The target is a cupin domain-containing protein from Spirochaetales.

Target sequence: MSMNYFFDKDIEAFDLSDKSKRKTIAHGKNLTTCHLYFEAGGIGEPHKHPQTQVTIVLSGRFEFTLNGDTVLLSSGDSVYIPGNAEHSLVCLEKGELIDVFTPEREDLI

Starting nanobody, numbered sequentially along the chain: QVQLVESGGGLVQVGGSLRLSCVVSGSVSFLGPIGWYRQAPGKRREMVADIIGRLVTNYAGSVKGRFTISRDNAKKTSYLQMNNVKPEDTGVYYCRLDSDGDYWGQGTQVTVSS

Structure prediction before any mutation:
């Protein structure tokens, strides 16, 4: 068994709300990756963390706010979130995101 | 504690206009969907309008073209502009915020008279 392979069928989702859930997928000491699922109207609450984050939109439409500036993101779009930058989102159309953090987010593993 | 307070209700003549406001206060994110519902005497509470983010609005067929929902996130306030009102618009209007929970206001009475 390789500690570097993470199979989706073996990962249980964590319910964030009735409109959102998260799977912690590939991760290690230097990097945590999460797969997020949102229904329309689901929100990512305003928050910040010391880790640098990249968010990649796989599908759907999102209003994404970074340090008070709101932009529309859709499939293929991404955002670079510096450490300790406040960010939040609203899902406009059902969709999915990948979040990547460096260094690891121990609280998500 | 989260509180939603509607205002702007009252008596309005058929064909007239009225603007309702809903101010949200307390420890809650004003990011989730916000909407307006109404209940006429002897009827179920029905959706009138809602808005997701800044861009996605939905209206009941009976009010489309006459009512406009908006939100001001800086003021944590939603507005319902009611134009060309009709007798069937009479009822108690409630504001709803769908956030980390489902929050409702106490309602404001709108009465349309001829």
């Amino acid at each position: 068994m390789s500690m570097n392979y993470f199979f989706d069928k073996d990962i249980e989702a964590f319910d964030l709300s009735d409109k959102s859930k998260r799977k912690t997928i590939a991760h290690g000491k230097n990097l945590t990756t999460c797969h997020l699922y949102f229904e329309a109207g689901g929100i990512g609450e305003p928050h910040k963390h010391p880790q640098t984050q990249v968010t990649i939109v796989l599908s759907g439409r999102f209003e994404f706010t970074l340090n008070g500036d709101t932009v529309l993101l859709s499939s293929g779009d991404s955002v670079y979130i510096p450490g300790n930058a406040e960010h939040s989102l609203v899902c406009l159309e059902k969709g999915e995101l990948i979040d990547v953090f460096t260094p690891e987010r121990e609280d998500l593993i | 504690q989260v509180q939603l307070v509607e205002s702007g209700g009252g008596l309005v003549q058929v064909g007239g206009s009225l603007r309702l406001s809903c101010v949200v206060s307390g420890s809650v994110s004003f990011l989730g969907p916000i909407g307006w519902y109404r209940q006429a005497p002897g009827k179920r509470r029905e959706m009138v309008a809602d808005i997701i983010g800044r861009l996605v609005t939905n209206y009941a067929g009976s009010v489309k073209g006459r009512f406009t929902i908006s939100r001001d996130n800086a003021k944590k306030t939603s507005y319902l502009q009611m134009n060309n009102v009709k007798p069937e618009d009479t009822g108690v209007y409630y504001c709803r915020l769908d956030s980390d929970g489902d929050y409702w206001g106490q309602g404001t009475q709108v009465t349309v008279s001829s």

All structures and binding outcomes here are computed predictions, and none has been measured in an experiment.

In the first round, Leu31 in the binder's CDR1 loop rests against the target's Pro46 and Val90. How would you describe the impact on binding of changing Leu31 to Phe?

Strongly negative, most likely. The variant has no reliable modelled position on the target, so there are no new contacts to read. Phenylalanine is hydrophobic like leucine, but its rigid ring may be too bulky for this spot. The starting design remains the baseline, the best design so far and the one each change is made on.

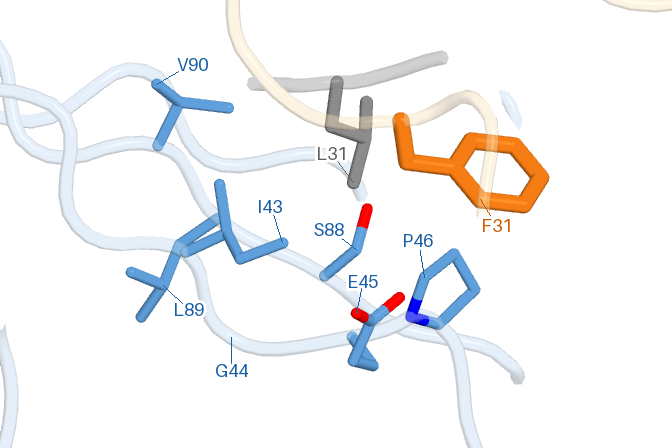
Leu31 to Phe, with the old side chain in gray, the new one in orange and target residues, including Pro46 and Val90, in blue. In every panel, a dashed line is a polar contact in that particular model; the text counts only contacts that most of the models share.

The binder's Ser99, in CDR3, only grazes the target's Ile43 and Glu45. How would you characterise the effect of Ser99 to Phe?

Very unfavourable: predicted binding suffers badly, and the baseline stands. No convincing complex emerges. A light contact need not mean spare room, and a large ring here may crowd the target or disturb the binder's loop.

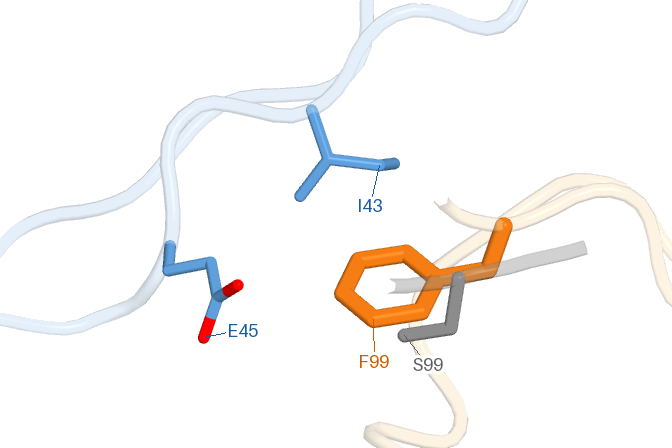
Ser99 to Phe, shown with the target's Ile43 and Glu45.

Leu55, in the binder's CDR2, lies against the target's Leu72. Is the Leu55 to Ile variant a stronger binder?

Yes, it is predicted to be stronger, and it becomes the baseline. Ile55 keeps the contact with Leu72 and also reaches the target's Leu92. Isoleucine is the same size as leucine but branches closer to the backbone, which probably lets it sit against both of these hydrophobic strand residues at once.

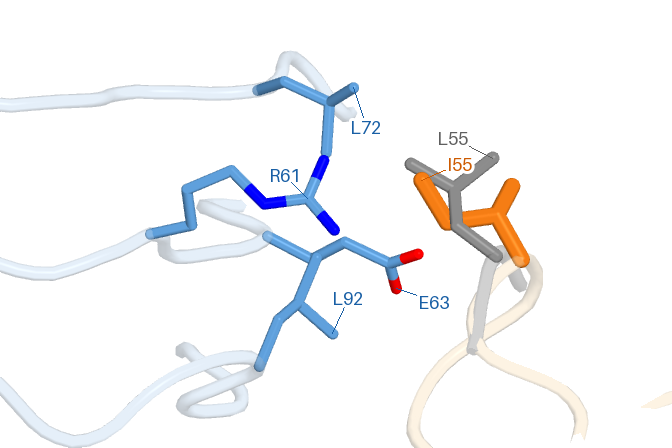
Leu55 to Ile, shown with the target's Arg61, Glu63, Leu72 and Leu92.

Nearby in CDR2, the binder's Ile52 also leans on the target's Leu92. What does Ile52 to Leu do to the strength of the complex?

It is predicted to weaken it greatly, so Ile52 stays. The variant cannot be placed on the target with any certainty. Since size and hydrophobicity are preserved, shape is the likely issue: isoleucine's early branch may suit both the packing and the local backbone.

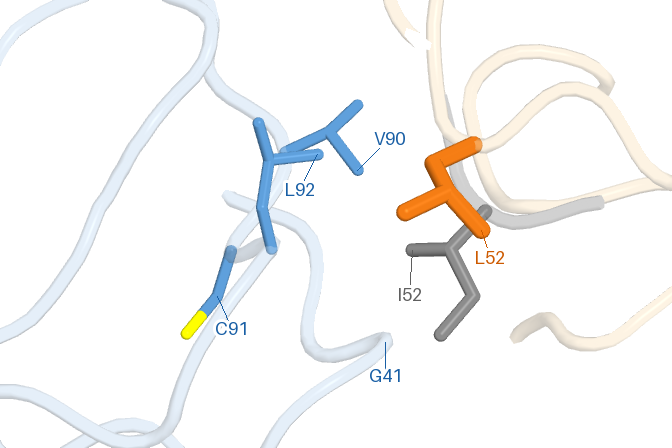
Ile52 to Leu, shown with the target's Gly41, Val90, Cys91 and Leu92.

With Ile55 in place, the binder's Leu31 touches the target's Ile43 as well as Pro46 and Val90. Might the Leu31 to Phe variant of this baseline be expected to bind more poorly?

Yes, far poorer binding is expected, and the change is dropped. Once again no dependable binding mode appears. Getting the same result in both backgrounds suggests that the ring itself fits badly here.

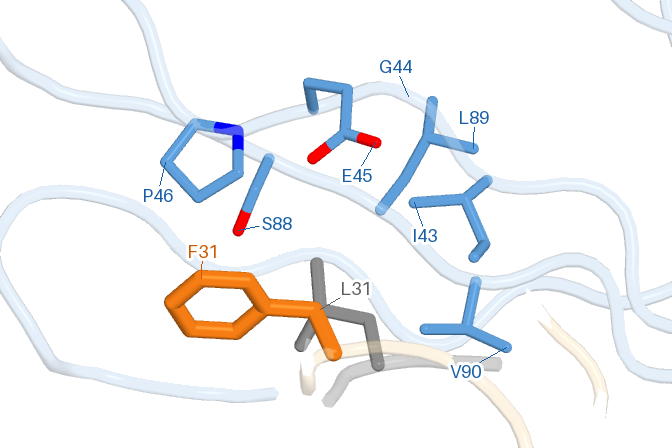
Leu31 to Phe in the Ile55 design, shown with target residues including Ile43, Pro46 and Val90.

Gly53, in the binder's CDR2, makes only faint contact with the target's Glu63, Val90 and Leu92. Is Gly53 to Ile something you would regret ordering, binding-wise?

Probably; predicted binding gets much worse, and the glycine is kept. The modelled complex becomes too uncertain to interpret. The neighbouring valine and leucine would suit a hydrophobic group chemically, but there may be no room for one, or the loop may need a backbone bend that glycine adopts most easily.

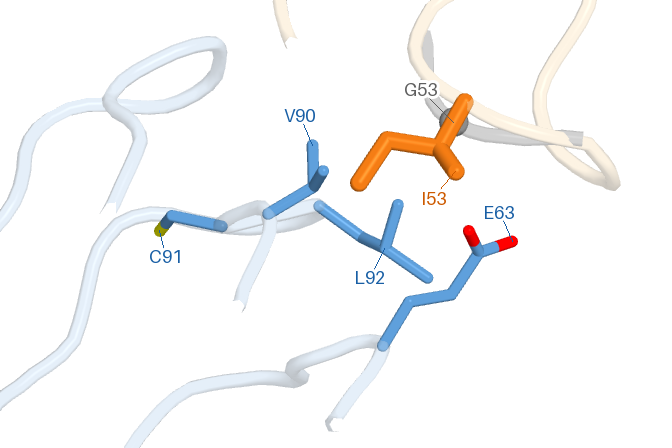
Gly53 to Ile, overlaid on the baseline's pose, with the target's Glu63, Val90, Cys91 and Leu92.

The binder's Leu31 still sits against the target's Ile43, Pro46 and Val90. How would you describe the impact of Leu31 to Ile?

Negligible, most likely, and the baseline keeps its leucine. Ile31 holds on to Ile43 and Pro46 but loses Val90. Elsewhere, the binder's Ser29 gains contact with the target's Pro46, and its Ile52 with the target's Gly41. The gains and the loss may roughly cancel. This site appears to accept a leucine-sized aliphatic group much more readily than a ring.

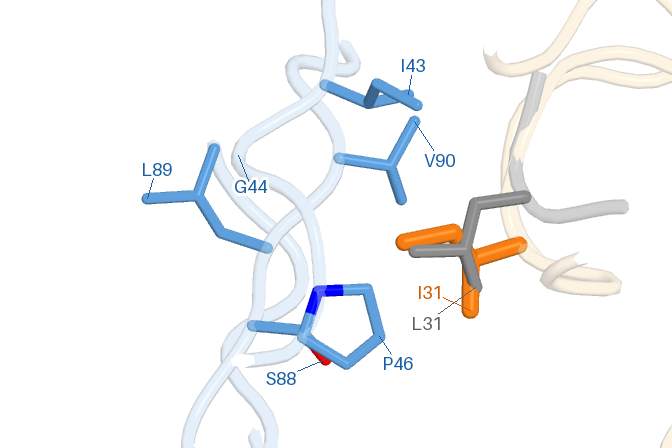
Leu31 to Ile, shown with target residues including Ile43, Pro46 and Val90.

Next along CDR1, the binder's Gly32 just brushes the target's Gly41 and Ile43. How would you characterise the effect of Gly32 to Arg?

Highly unfavourable: binding is predicted to fall sharply, and the change is discarded. No trustworthy arrangement of the two proteins is found. Glycine probably lets the loop lie close to the target's strand, where a long, charged side chain would be hard to accommodate.

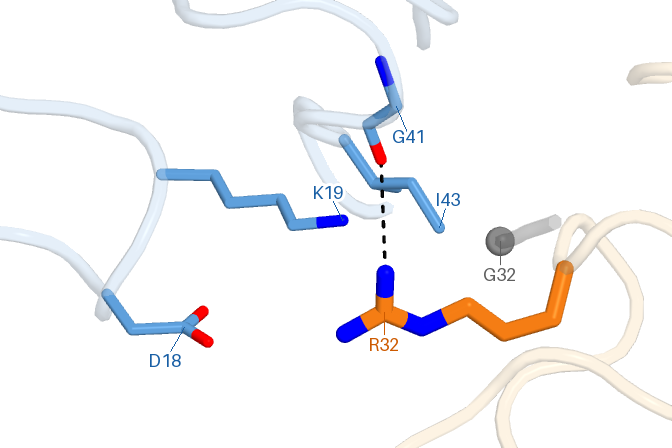
Gly32 to Arg, shown with the target's Asp18, Lys19, Gly41 and Ile43.

Arg54, in the binder's CDR2, lies against the target's Glu63 and forms a backbone hydrogen bond with it. Is the Arg54 to Tyr variant a stronger binder?

No, it is predicted to be much weaker, and the baseline is unchanged. It finds no well-defined place on the target. A backbone bond does not require any particular side chain, but a stiff aromatic ring may keep the loop from settling where that bond can form.

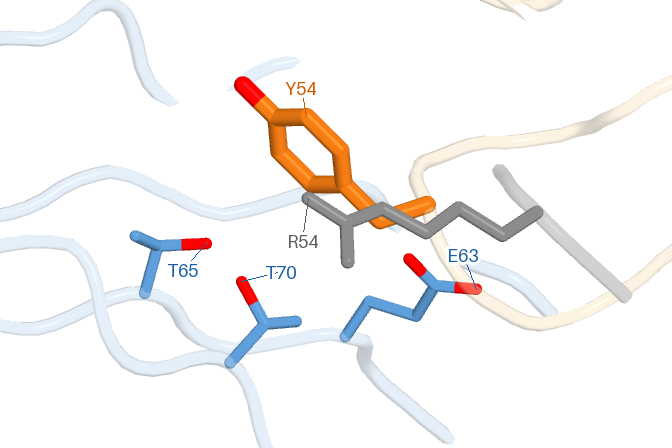
Arg54 to Tyr, shown with the target's Glu63, Thr65 and Thr70.

Take the same Arg54, with its packing and backbone bond to the target's Glu63. What does Arg54 to Asp do to the strength of the complex?

It weakens it severely in the prediction, so this change is also set aside. There is no credible pose to inspect, but aspartate would put a negative charge beside the negatively charged Glu63, and repulsion is a plausible cause.

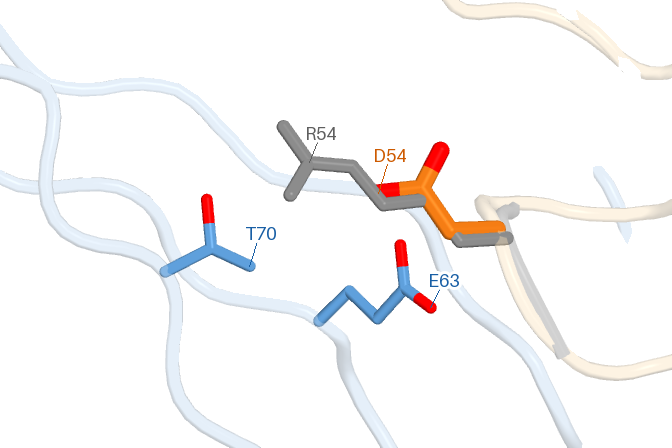
Arg54 to Asp, shown with the target's Glu63 and Thr70.

Back at the binder's Gly53, the contacts with the target's Glu63, Val90 and Leu92 are still slight. Might the Gly53 to Gln variant be expected to bind more poorly?

Yes, much poorer binding is expected, and Gly53 remains. How the variant would sit on the target is unclear. Glutamine is polar and flexible, yet it fares like isoleucine, which points to space or backbone shape more than polarity.

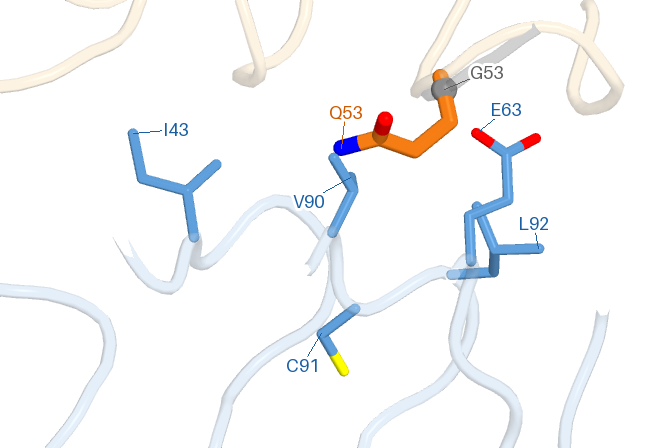
Gly53 to Gln, overlaid on the baseline's pose, with target residues including Glu63, Val90 and Leu92.

In the baseline, Ser29 of the binder's CDR1 makes a hydrogen bond to the target's Glu45. Is Ser29 to Asn a change you would regret ordering?

Probably; predicted binding drops a long way, and the baseline holds. No reliable complex is modelled. Asparagine can also donate hydrogen bonds, so its geometry may be unsuitable, but the contacts do not explain so large a loss.

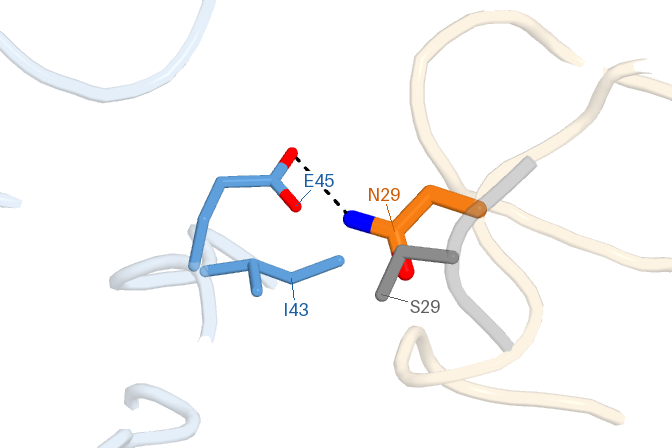
Ser29 to Asn, shown with the target's Ile43 and Glu45.

The binder's Gly53 lies lightly against the target's acidic Glu63, along with Val90 and Leu92. How would you describe the impact of Gly53 to Lys?

Very negative, most likely, and it is not carried forward. The variant has no settled binding mode, even though lysine could in principle pair with Glu63. Hydrophobic, polar and positive replacements have all fared badly, so the position probably needs glycine's small size or backbone freedom.

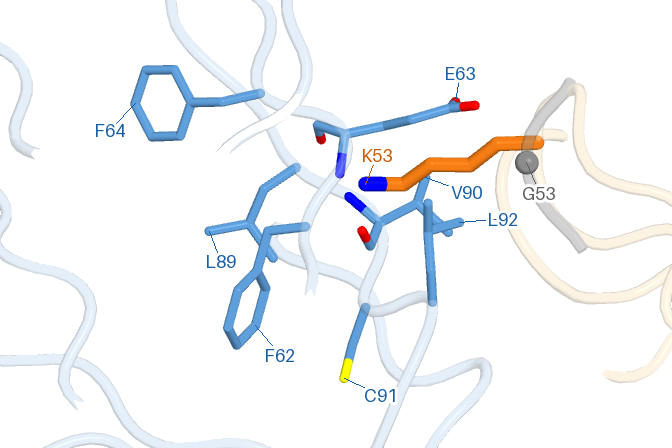
Gly53 to Lys, overlaid on the baseline's pose, with target residues including Glu63, Val90 and Leu92.

The binder's Arg54 still meets the target's Glu63 through packing and a backbone hydrogen bond. How would you characterise the effect of Arg54 to Thr?

Favourable: predicted binding improves, and this variant is the new baseline. Thr54 keeps both interactions and adds a further hydrogen bond to Glu63, presumably through its hydroxyl. A positive charge is evidently not required. A compact, neutral donor seems to suit the glutamate, avoiding both tyrosine's bulk and aspartate's charge.

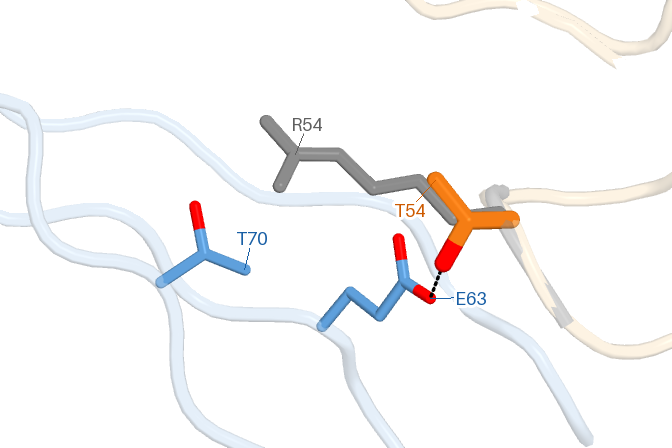
Arg54 to Thr, shown with the target's Glu63 and Thr70.

With Thr54 and Ile55 both present, the binder's Ile52 continues to rest on the target's Leu92. Is the Ile52 to Leu variant of this baseline a stronger binder?

No, it is predicted to be weaker, and isoleucine is retained. This time the variant can be placed, and Leu52 only skims the target's Ala40, Gly41 and Leu92. The lost packing supports the idea that branching matters here. The penalty is smaller than before, perhaps because Thr54 helps hold the loop in place.

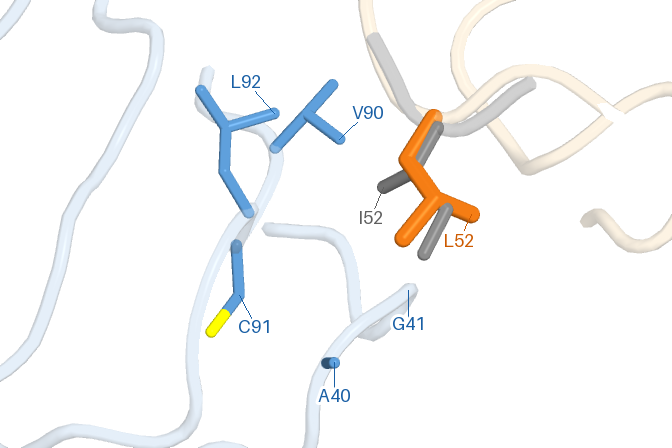
Ile52 to Leu in the Thr54 design, shown with target residues including Ala40, Gly41 and Leu92.

The binder's Ser29 still forms its hydrogen bond with the target's Glu45. What does Ser29 to Tyr do to the strength of the complex?

It is predicted to strengthen it, and the variant becomes the baseline. The hydrogen bond is gone, and Tyr29 instead lies against Glu45 and Pro46. The binder's Leu31, meanwhile, gives up the target's Pro46 and gains Leu89. Aromatic rings often pair well with proline, and this broad contact probably outweighs the lost bond in a way that asparagine's small amide could not.

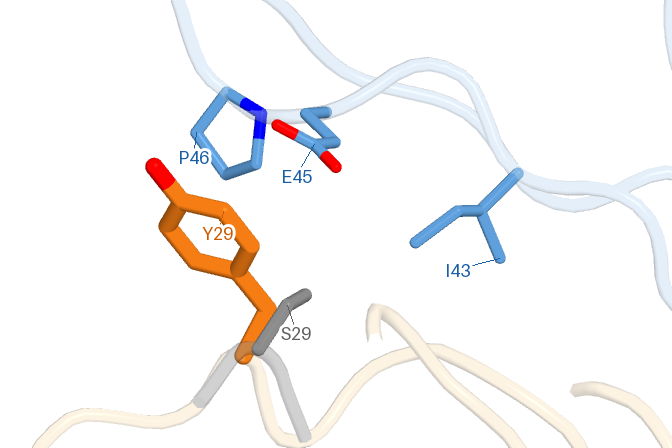
Ser29 to Tyr, shown with the target's Ile43, Glu45 and Pro46.

The best design overall combines Ser29 to Tyr, Arg54 to Thr and Leu55 to Ile. It is predicted to bind far better than the starting nanobody, with a confidently modelled interface.

Final sequence: QVQLVESGGGLVQVGGSLRLSCVVSGSVYFLGPIGWYRQAPGKRREMVADIIGTIVTNYAGSVKGRFTISRDNAKKTSYLQMNNVKPEDTGVYYCRLDSDGDYWGQGTQVTVSS

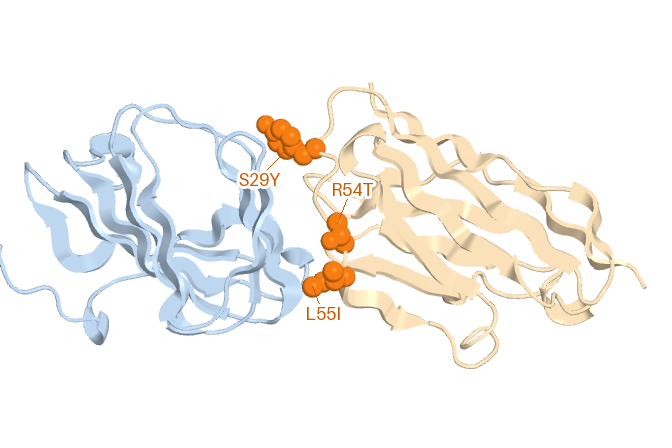
The final complex, with the target in pale blue, the binder in pale orange and the side chains that differ from the start as orange spheres.

What, then, does this target want from a binder? The predictions favour closely fitted aliphatic side chains on its hydrophobic strand residues. The binder's Leu31 covers Ile43, Leu89 and Val90, with isoleucine a comparable alternative when tried. Its Ile52 meets Ala40 and Leu92, and its Ile55 spans Leu72 and Leu92, with isoleucine preferred to leucine at both positions. The target's Glu63 is best served by a small, neutral hydrogen-bond donor such as Thr54, and its Glu45 and Pro46 by an aromatic ring such as Tyr29.

The binder's Pro33 on Gly41, Val56 on Leu92 and Asp98 in a salt bridge with Lys19 appear in both the starting and final models, though no round tests them.

The predictions favour keeping the binder's Gly32 and Gly53, and avoiding phenylalanine at 31 or 99, tyrosine or aspartate at 54, and asparagine at 29. Wherever a binder residue only grazes this target, the larger side chains tried are predicted to do much worse.